This site on a bacterial DUF6883 domain-containing protein poses a problem of mixed chemistry. Its helices set charged and polar side chains beside leucines, next to a loop containing prolines. An antibody must cover the greasy patches without stranding polar groups that water would otherwise satisfy.

Target sequence: MKLPNAEQLVVGREKIEDYLLNPTHRYGASKAHCFGQFGFRAEHWELLAQSLREHGQLHEVTKVKQSVFGPRYEVDGTLPAPDGRTPRVRTVWQHDRGQQLAPRLVTAYPLEEVEP

Starting antibody Fv: VH: EVQLQESGPSLVKPSQTLSLTCSVTGDSFDDGIWSWIRKFPGNKLEYMGYILSSGYAYYHPSLKSRISITRDTSKNQHYLQLSSVTTEDTATYYCANFGGSYWGEGTLVTVSA VL: DIVLTQSPATLSVTPGDSVSLSCRASQSKRLFIHWYQQKSHESPRLLIKYTSILASGIPSRFSGSGSGTDFTLSINSVETEDFGMYFCQQYTVLPRTFGGGTKLEIK

Backbone model:
């Protein structure tokens, strides 16, 4: 099973810059450290955003949870990184109820230990 | 739908700078990352580099000393410059989006005296 | 750099035949392979992305498979419009690299 409308997955700039690559974010700092070690940079947010959309297009859904806002999907698989590594990553997507649009990214994190 | 079109001189002399423009029209689901690729005689393809919407560019290591990829967001254009060309730079040059689903028509550039 | 070796260099077939084109990578790196078709005087056309995903608008007679270092493009029941060059590209590691191509030609 693949994400619905995967060609149109939404990854917001603010999700990248303010959370996933923000080393001072209260809840995202460890993710920013991990993605930073793979060569992702906040000033090059477009690369992480595109990589996360491609991740959601490529890999199959591994888990579906129902939420008040609609189904929430987990997708596990490899994510090619700027430093040449291909870590396994989980992406989490929300498909808001009443929308015809594709799911939007909620979060992402490596499933493997990061080596410097 | 996205359309890309390359433009520039078809003939360049050795030691000069090859300069090409990619004009982009239409909407894309990409984050505006654009690539340059060239195809040599004999069907060899080479990925030359890409440019982000911010203007930051990646270059193939073998070209890094001679290549520049730049953009003008107000014109929806991206530019390739390759300095100190030799006859080995004769190729068809393409611009494409990052994912490779949209390509320009390509432009043949011949380097000869 | 990751070298991609495509084989055969040329494949001569009759319309209606089914064929497989090989792409072998010099290293195993959890590679994603894209496949492109290019006809004379045309731009490359993306057929398969990420090894096995059919690109938008591409007929279902095209399919891709593989892992490790061995990757395959399959065409079930070749049509006259399918003749031309086929290139694999590894999309995973920079610099992205292409195979040398396979020419699919009419017998």
């Amino acid at each position: 099973m693949k994400l619905p409308n995967a060609e149109q997955l939404v990854v917001g700039r603010e999700k990248i810059e303010d959370y996933l690559l923000n080393p001072t974010h209260r809840y995202g700092a460890s993710k920013a450290h991990c993605f930073g070690q793979f060569g992702f940079r906040a000033e090059h947010w477009e690369l992480l955003a595109q990589s996360l959309r491609e991740h959601g297009q490529l890999h199959e859904v591994t888990k579906v949870k129902q939420s008040v806002f609609g189904p929430r999907y987990e997708v596990d698989g490899t994510l090619p990184a700027p430093d040449g590594r291909t870590p396994r990553v989980r992406t989490v997507w929300q498909h808001d109820r009443g929308q015809q649009l594709a799911p939007r990214l909620v979060t992402a994190y490596p499933l493997e230990e990061v080596e410097p | 739908e996205v359309q890309l079109q390359e433009s520039g001189p078809s003939l360049v002399k050795p030691s000069q700078t090859l300069s090409l423009t990619c004009s982009v029209t239409g909407d894309s689901f990409d984050d505006g990352i654009w690539s340059w690729i060239r195809k040599f005689p004999g069907n060899k393809l080479e990925y030359m580099g890409y440019i982000l919407s911010s203007g930051y560019a990646y270059y193939h290591p073998s070209l890094k000393s001679r290549i520049s990829i730049t953009r003008d967001t107000s014109k929806n254009q991206h530019y390739l410059q390759l300095s100190s060309v030799t006859t080995e730079d004769t190729a068809t040059y393409y611009c494409a989006n990052f994912g490779g689903s949209y390509w320009g028509e390509g432009t043949l550039v011949t380097v000869s005296a | 750099d990751i070298v991609l070796t495509q084989s055969p260099a040329t494949l001569s077939v009759t319309p209606g035949d089914s064929v497989s084109l090989s792409c072998r990578a010099s290293q195993s790196k959890r590679l994603f392979i894209h496949w492109y078709q290019q006809k004379s005087h045309e731009s490359p056309r993306l057929l398969i992305k990420y090894t096995s995903i059919l690109a938008s608008g591409i007929p279902s007679r095209f399919s891709g498979s593989g892992s490790g270092t061995d990757f395959t493009l399959s065409i079930n029941s070749v049509e006259t419009e399918d003749f031309g060059m086929y290139f694999c590209q590894q999309y995973t590691v920079l610099p992205r690299t292409f195979g040398g191509g396979t020419k699919l030609e009419i017998k």

Structures and binding changes alike are computed, with outcomes reflecting how a structure prediction model scores each variant's interface. HC and LC mark the antibody's heavy and light chains, each numbered sequentially; residues without either label belong to the target.

## Trial 1: HC 52

The first change is HC leucine 52 to threonine, in CDR-H2, where the leucine lies against His44, Glu46 and Leu47. It is predicted to boost binding and becomes the current lead.

Threonine keeps Glu46 and Leu47, while HC Ser54 gains hydrogen bonds to Glu46 and the Glu43 backbone, though bonds elsewhere are lost. A smaller, more polar residue may let the loop settle against this acidic edge.

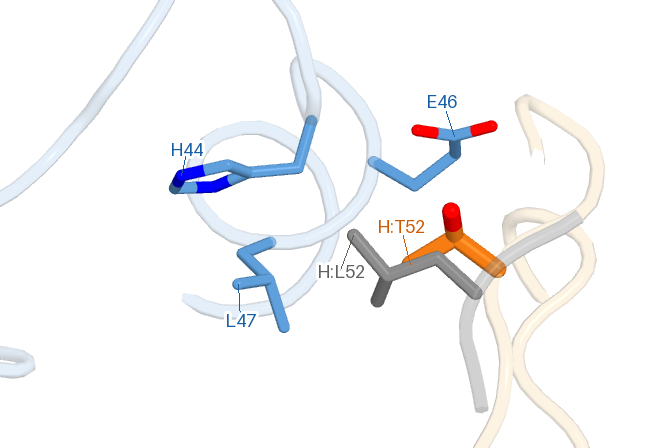
HC leucine 52 to threonine beside His44, Glu46 and Leu47, with the old side chain gray, the new orange and target residues blue. Here and below, any dashes link polar atoms that lie close in one sampled model; a bond that most other predictions lack is treated as absent in the text.

## Trial 2: HC 50 and 52

HC tyrosine 50 to leucine comes with HC threonine 52 to asparagine. Both old residues touch Leu47, and the threonine also meets Glu46.

The pair is far inferior by the score, and the model cannot place the antibody reliably. Losing the ring or the threonine's branched shape could be responsible.

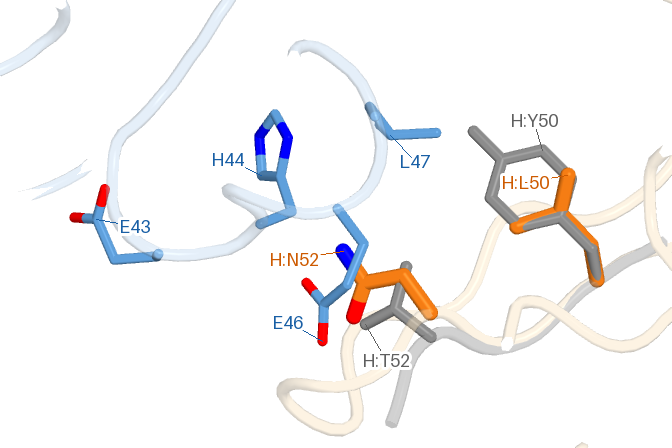
HC tyrosine 50 to leucine and threonine 52 to asparagine, overlaid on the earlier pose near His44, Glu46 and Leu47.

## Trial 3: LC 30 and 93

LC arginine 30 to glutamate reverses a CDR-L1 charge that only grazes Thr78 and Thr86. LC valine 93 to alanine trims a CDR-L3 residue with no lasting contact. Predicted binding improves, and both changes are kept.

Neither new residue engages the target any further. LC Lys49 gains a hydrogen bond to Gln57 and LC Thr92 leaves Pro80, but the contacts offer no clear explanation.

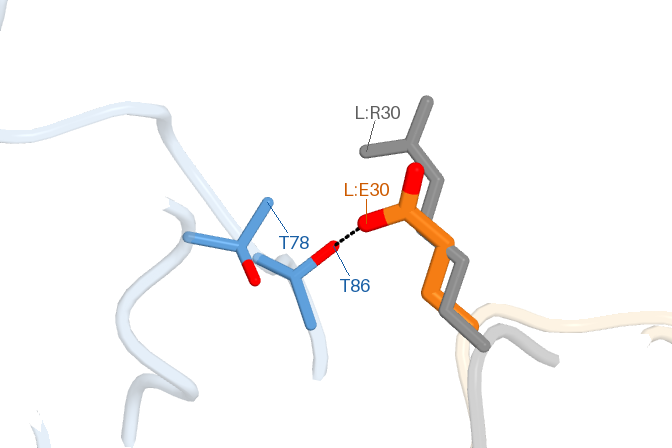
LC arginine 30 to glutamate near Thr78 and Thr86.

## Trial 4: LC 30 and 53

Next come LC glutamate 30 to glutamine, at the fringe of Thr78 and Thr86, and LC isoleucine 53 to phenylalanine, which rests on Leu58. By the score, this is inferior to the current lead.

Glutamine hydrogen-bonds to Thr86 and phenylalanine still meets Leu58, but LC Lys49 loses Gln57 and HC Ile33 loses Gln50. Those losses may outweigh the new bond.

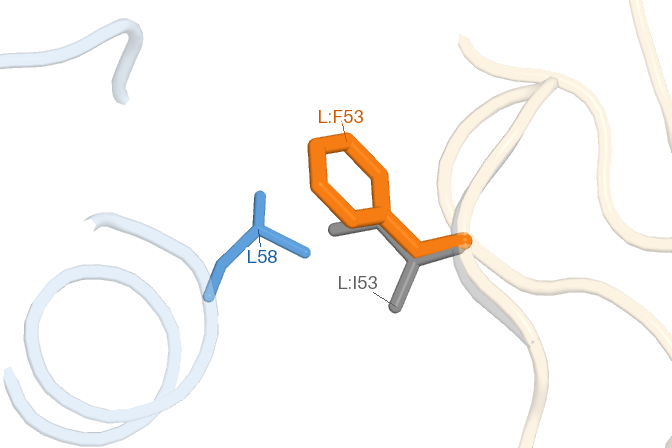
LC isoleucine 53 to phenylalanine at Leu58, with the old binder superposed on the new pose.

## Trial 5: LC 32

LC phenylalanine 32 to glycine removes a CDR-L1 ring that spans Leu58 and Pro80. This single change is predicted to diminish binding sharply.

No dependable pose remains. Glycine probably leaves a hydrophobic gap and may also loosen the loop.

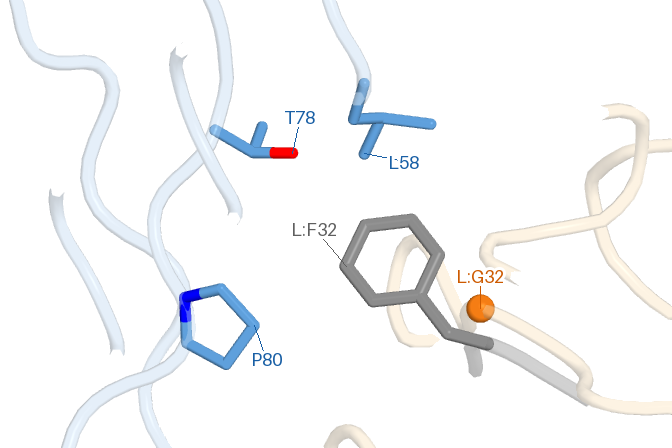
LC phenylalanine 32 to glycine, with Leu58, Thr78 and Pro80.

## Trial 6: HC 56 and 98

HC tyrosine 56 to alanine removes a ring touching His44 and Leu47. HC phenylalanine 98 to tyrosine adds a hydroxyl in CDR-H3, against Leu47 and Gln50. The variant is superior by the score and takes over as the current lead.

The antibody shifts, with HC Ala56 keeping His44 and HC Tyr98 keeping Leu47. HC Tyr50 moves from Leu47 to hydrogen-bond with His44, and HC Thr52 bonds to Glu46. Less bulk may permit this polar pairing, though neither change is tested alone.

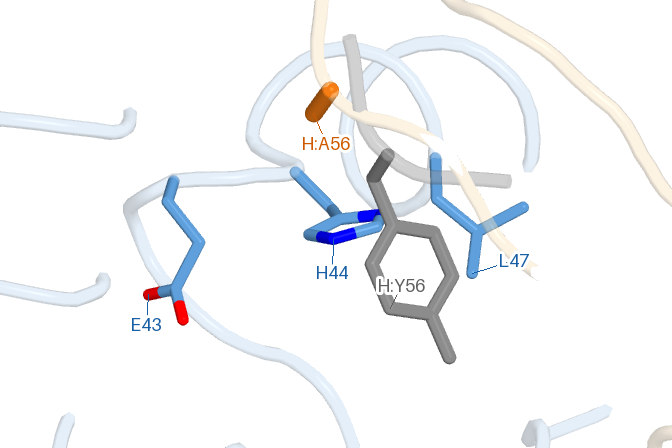
HC tyrosine 56 to alanine near Glu43, His44 and Leu47.

## Trial 7: HC 29 and 56

HC phenylalanine 29 to proline replaces a CDR-H1 residue that touches Gln8 and bonds through its backbone to Arg53. HC alanine 56 to glutamine lengthens the side chain at His44. Together they are predicted to diminish binding.

Proline makes only glancing contact, and glutamine reaches Leu47 as well as His44. The pose shifts, breaking the bonds from HC Tyr50 to His44 and HC Thr52 to Glu46, which fits a preference for a small residue at HC 56.

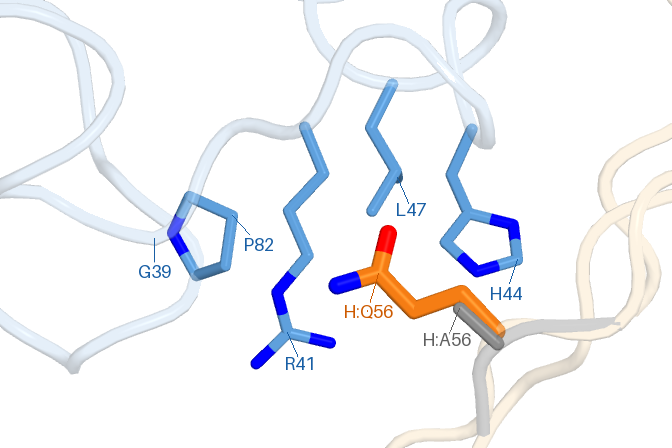
HC alanine 56 to glutamine near His44, Leu47 and Pro82, with the old binder superposed on the new pose.

## Trial 8: HC 58 and LC 32

Two rings are replaced: HC tyrosine 58 to glutamine, which brushes His44, and LC phenylalanine 32 to isoleucine, on Leu58 and Pro80. The result is markedly inferior by the score.

Isoleucine retains both partners, while glutamine finds no steady one. Hydrogen bonds to Glu46, Glu54 and Thr86 disappear, despite gains elsewhere. Hydrophobicity alone may not replace a flat ring at LC 32, but the HC change could equally be at fault.

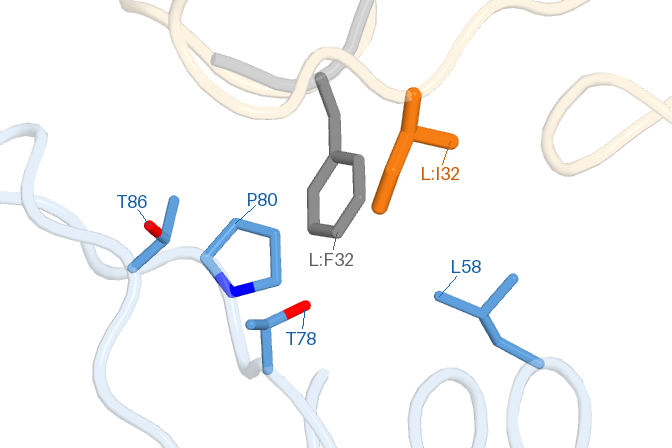
LC phenylalanine 32 to isoleucine among Leu58, Thr78, Pro80 and Thr86.

## Trial 9: HC 54 and LC 31

HC serine 54 to arginine alters a hydrogen-bonding partner of Glu46, and LC leucine 31 to alanine shortens a residue skimming Gly84. Predicted binding is essentially unchanged, so the current lead stays.

Arginine keeps the backbone bond to Glu46, loses the side-chain one, and lies against Trp45 and Arg13. Alanine has no steady contact, and LC Glu30 loses its bonds to Thr86. Added packing may be offset by lost bonds and repulsion from Arg13.

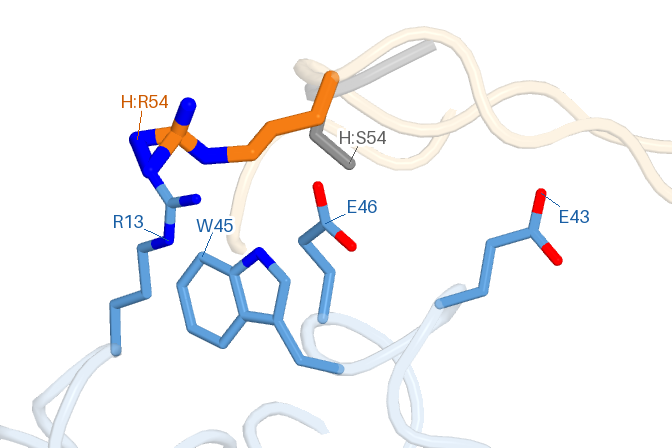
HC serine 54 to arginine beside Arg13, Trp45 and Glu46.

## Trial 10: HC 29 and 52

HC phenylalanine 29 to arginine revisits the contact with Gln8 and Arg53, while HC threonine 52 to leucine replaces a residue bonded to Glu46. Binding is predicted to diminish greatly.

Arginine scarcely meets the target. Leucine covers His44, Glu46 and Leu47 but cannot supply threonine's hydrogen bond, and HC Tyr50 loses His44. As in the first trial, leucine seems a poorer fit, though arginine may share the blame.

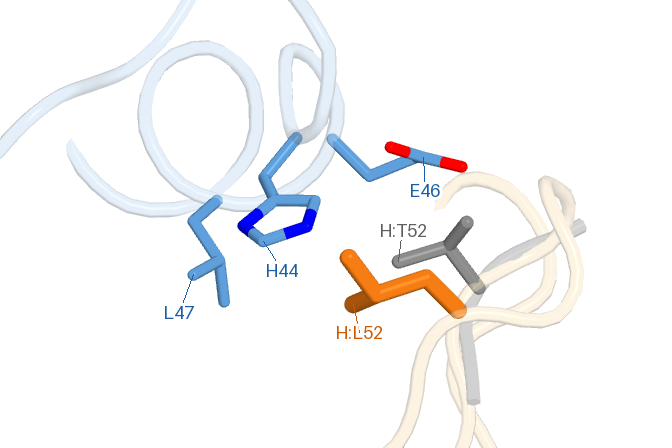
HC threonine 52 to leucine at His44, Glu46 and Leu47.

## Trial 11: HC 58 and LC 94

HC tyrosine 58 to arginine, at the edge of His44, accompanies LC leucine 94 to glutamate. That CDR-L3 leucine packs against Pro82, and their backbones share a hydrogen bond.

The variant is far inferior by the score, with its placement uncertain. A carboxylate plausibly suits the proline ring poorly, although HC Tyr58 is lost too.

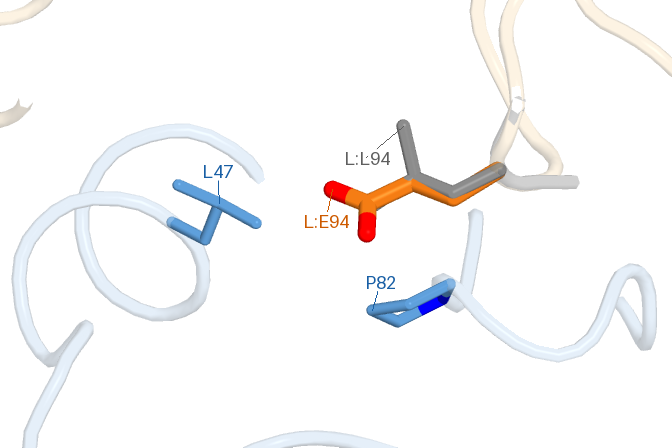
LC leucine 94 to glutamate, with Leu47 and Pro82.

## Trial 12: HC 30 and LC 29

Two peripheral charges go: HC aspartate 30 to serine, just touching Gln50 and Arg53, and LC lysine 29 to valine, just touching Asp83 and Gly84. The pair is predicted to boost binding and is carried forward.

Serine's backbone bonds to Arg53, while valine makes no steady contact. LC Glu30 moves its hydrogen bonding from Thr86 to Thr78, and LC Phe32 trades Leu58 for Thr78. The benefit may lie in this reseating.

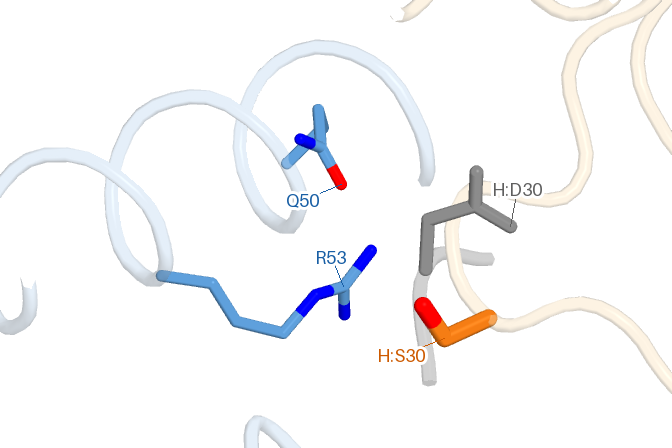
HC aspartate 30 to serine near Gln50 and Arg53.

## Trial 13: HC 50 and LC 94

HC tyrosine 50 to lysine removes a ring that packs and hydrogen-bonds with His44; LC leucine 94 to phenylalanine enlarges the residue on Pro82. Predicted binding drops steeply.

The model settles on no trustworthy pose. Lysine may be unable to mimic the ring, or phenylalanine may crowd the proline.

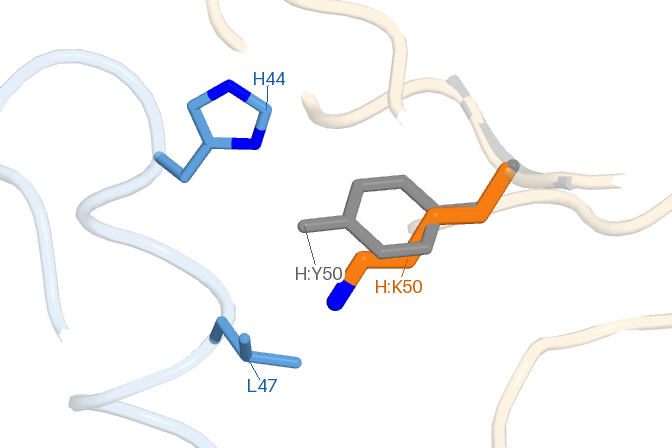
HC tyrosine 50 to lysine, overlaid on the earlier pose beside His44 and Leu47.

## Trial 14: LC 92 and 94

LC threonine 92 to glutamate, against Gly84 and Thr86, is paired with LC leucine 94 to phenylalanine, at Pro82. By the score, the variant is much inferior.

Again the placement is unreliable. The phenylalanine shared with the previous trial is suspect, but glutamate might also be repelled by nearby Asp83.

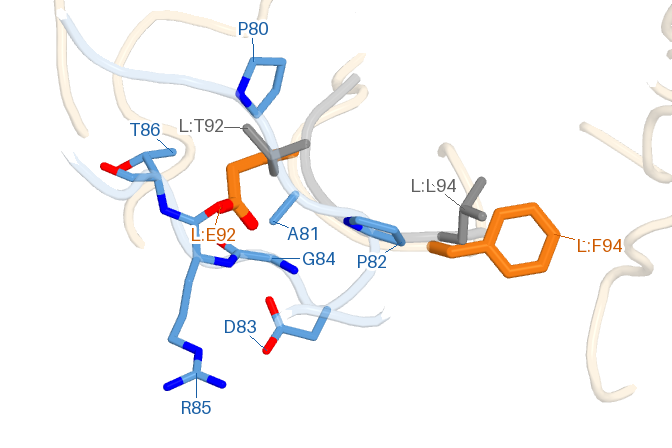
LC threonine 92 to glutamate and leucine 94 to phenylalanine, overlaid on the earlier pose along the loop from Pro80 to Thr86.

## Trial 15: HC 98 and LC 91

HC tyrosine 98 to arginine changes a contact with Leu47, and LC tyrosine 91 to tryptophan replaces a residue that packs and hydrogen-bonds with Glu54. This is predicted to diminish binding.

Arginine touches Leu47 and Gln50, bonds to Ser51 and forms a salt bridge with Glu54. Tryptophan leaves Glu54 and merely grazes Pro80. The new salt bridge may not repay the cost of burying a charge and losing the tyrosine's bond.

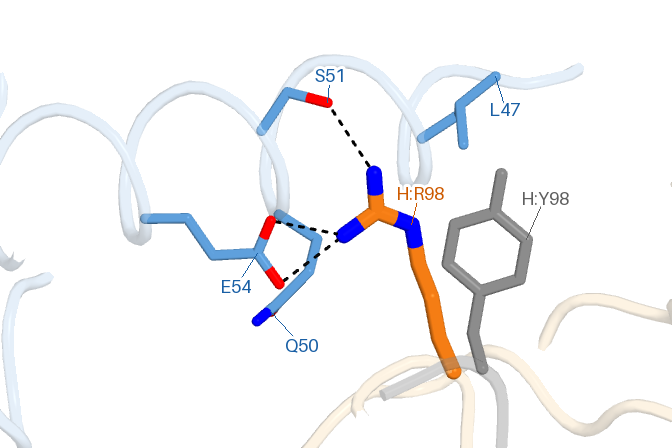
HC tyrosine 98 to arginine among Leu47, Gln50, Ser51 and Glu54.

## What the target wants

The best design comes from trial 12 and is far superior to the start by the score, with a confidently modelled interface. It carries HC Ser30, Thr52, Ala56 and Tyr98, with LC Val29, Glu30 and Ala93.

Final sequence: VH: EVQLQESGPSLVKPSQTLSLTCSVTGDSFSDGIWSWIRKFPGNKLEYMGYITSSGAAYYHPSLKSRISITRDTSKNQHYLQLSSVTTEDTATYYCANYGGSYWGEGTLVTVSA VL: DIVLTQSPATLSVTPGDSVSLSCRASQSVELFIHWYQQKSHESPRLLIKYTSILASGIPSRFSGSGSGTDFTLSINSVETEDFGMYFCQQYTALPRTFGGGTKLEIK

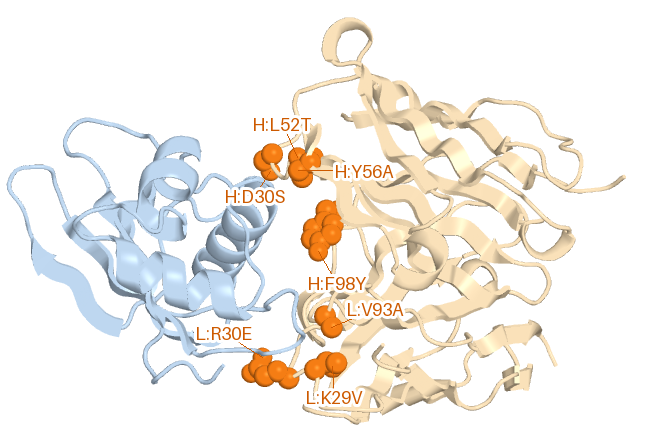
The final complex, target pale blue and binder pale orange, with side chains that differ from the start as orange spheres.

Around His44, Glu46 and Leu47, the predictions favor small hydroxyl residues at HC 52 and 54, little bulk at HC 56, and tyrosines at HC 50 and 98, though arginine at HC 54 appears tolerated. Glu54 is well served by the hydroxyl of LC Tyr91. The loop around Pro80 and Pro82 favors an aromatic ring at LC 32 and leucine at LC 94, with LC Glu30 and Thr92 alongside.

The predictions argue against stripping LC Phe32, the clearest single result. Less certainly, since those changes come in pairs, they disfavor replacing HC Phe29, Tyr50 or Tyr58, or putting charge or extra bulk at LC 94. Extra contacts and salt bridges do not by themselves improve predicted binding, especially when existing hydrogen bonds are lost.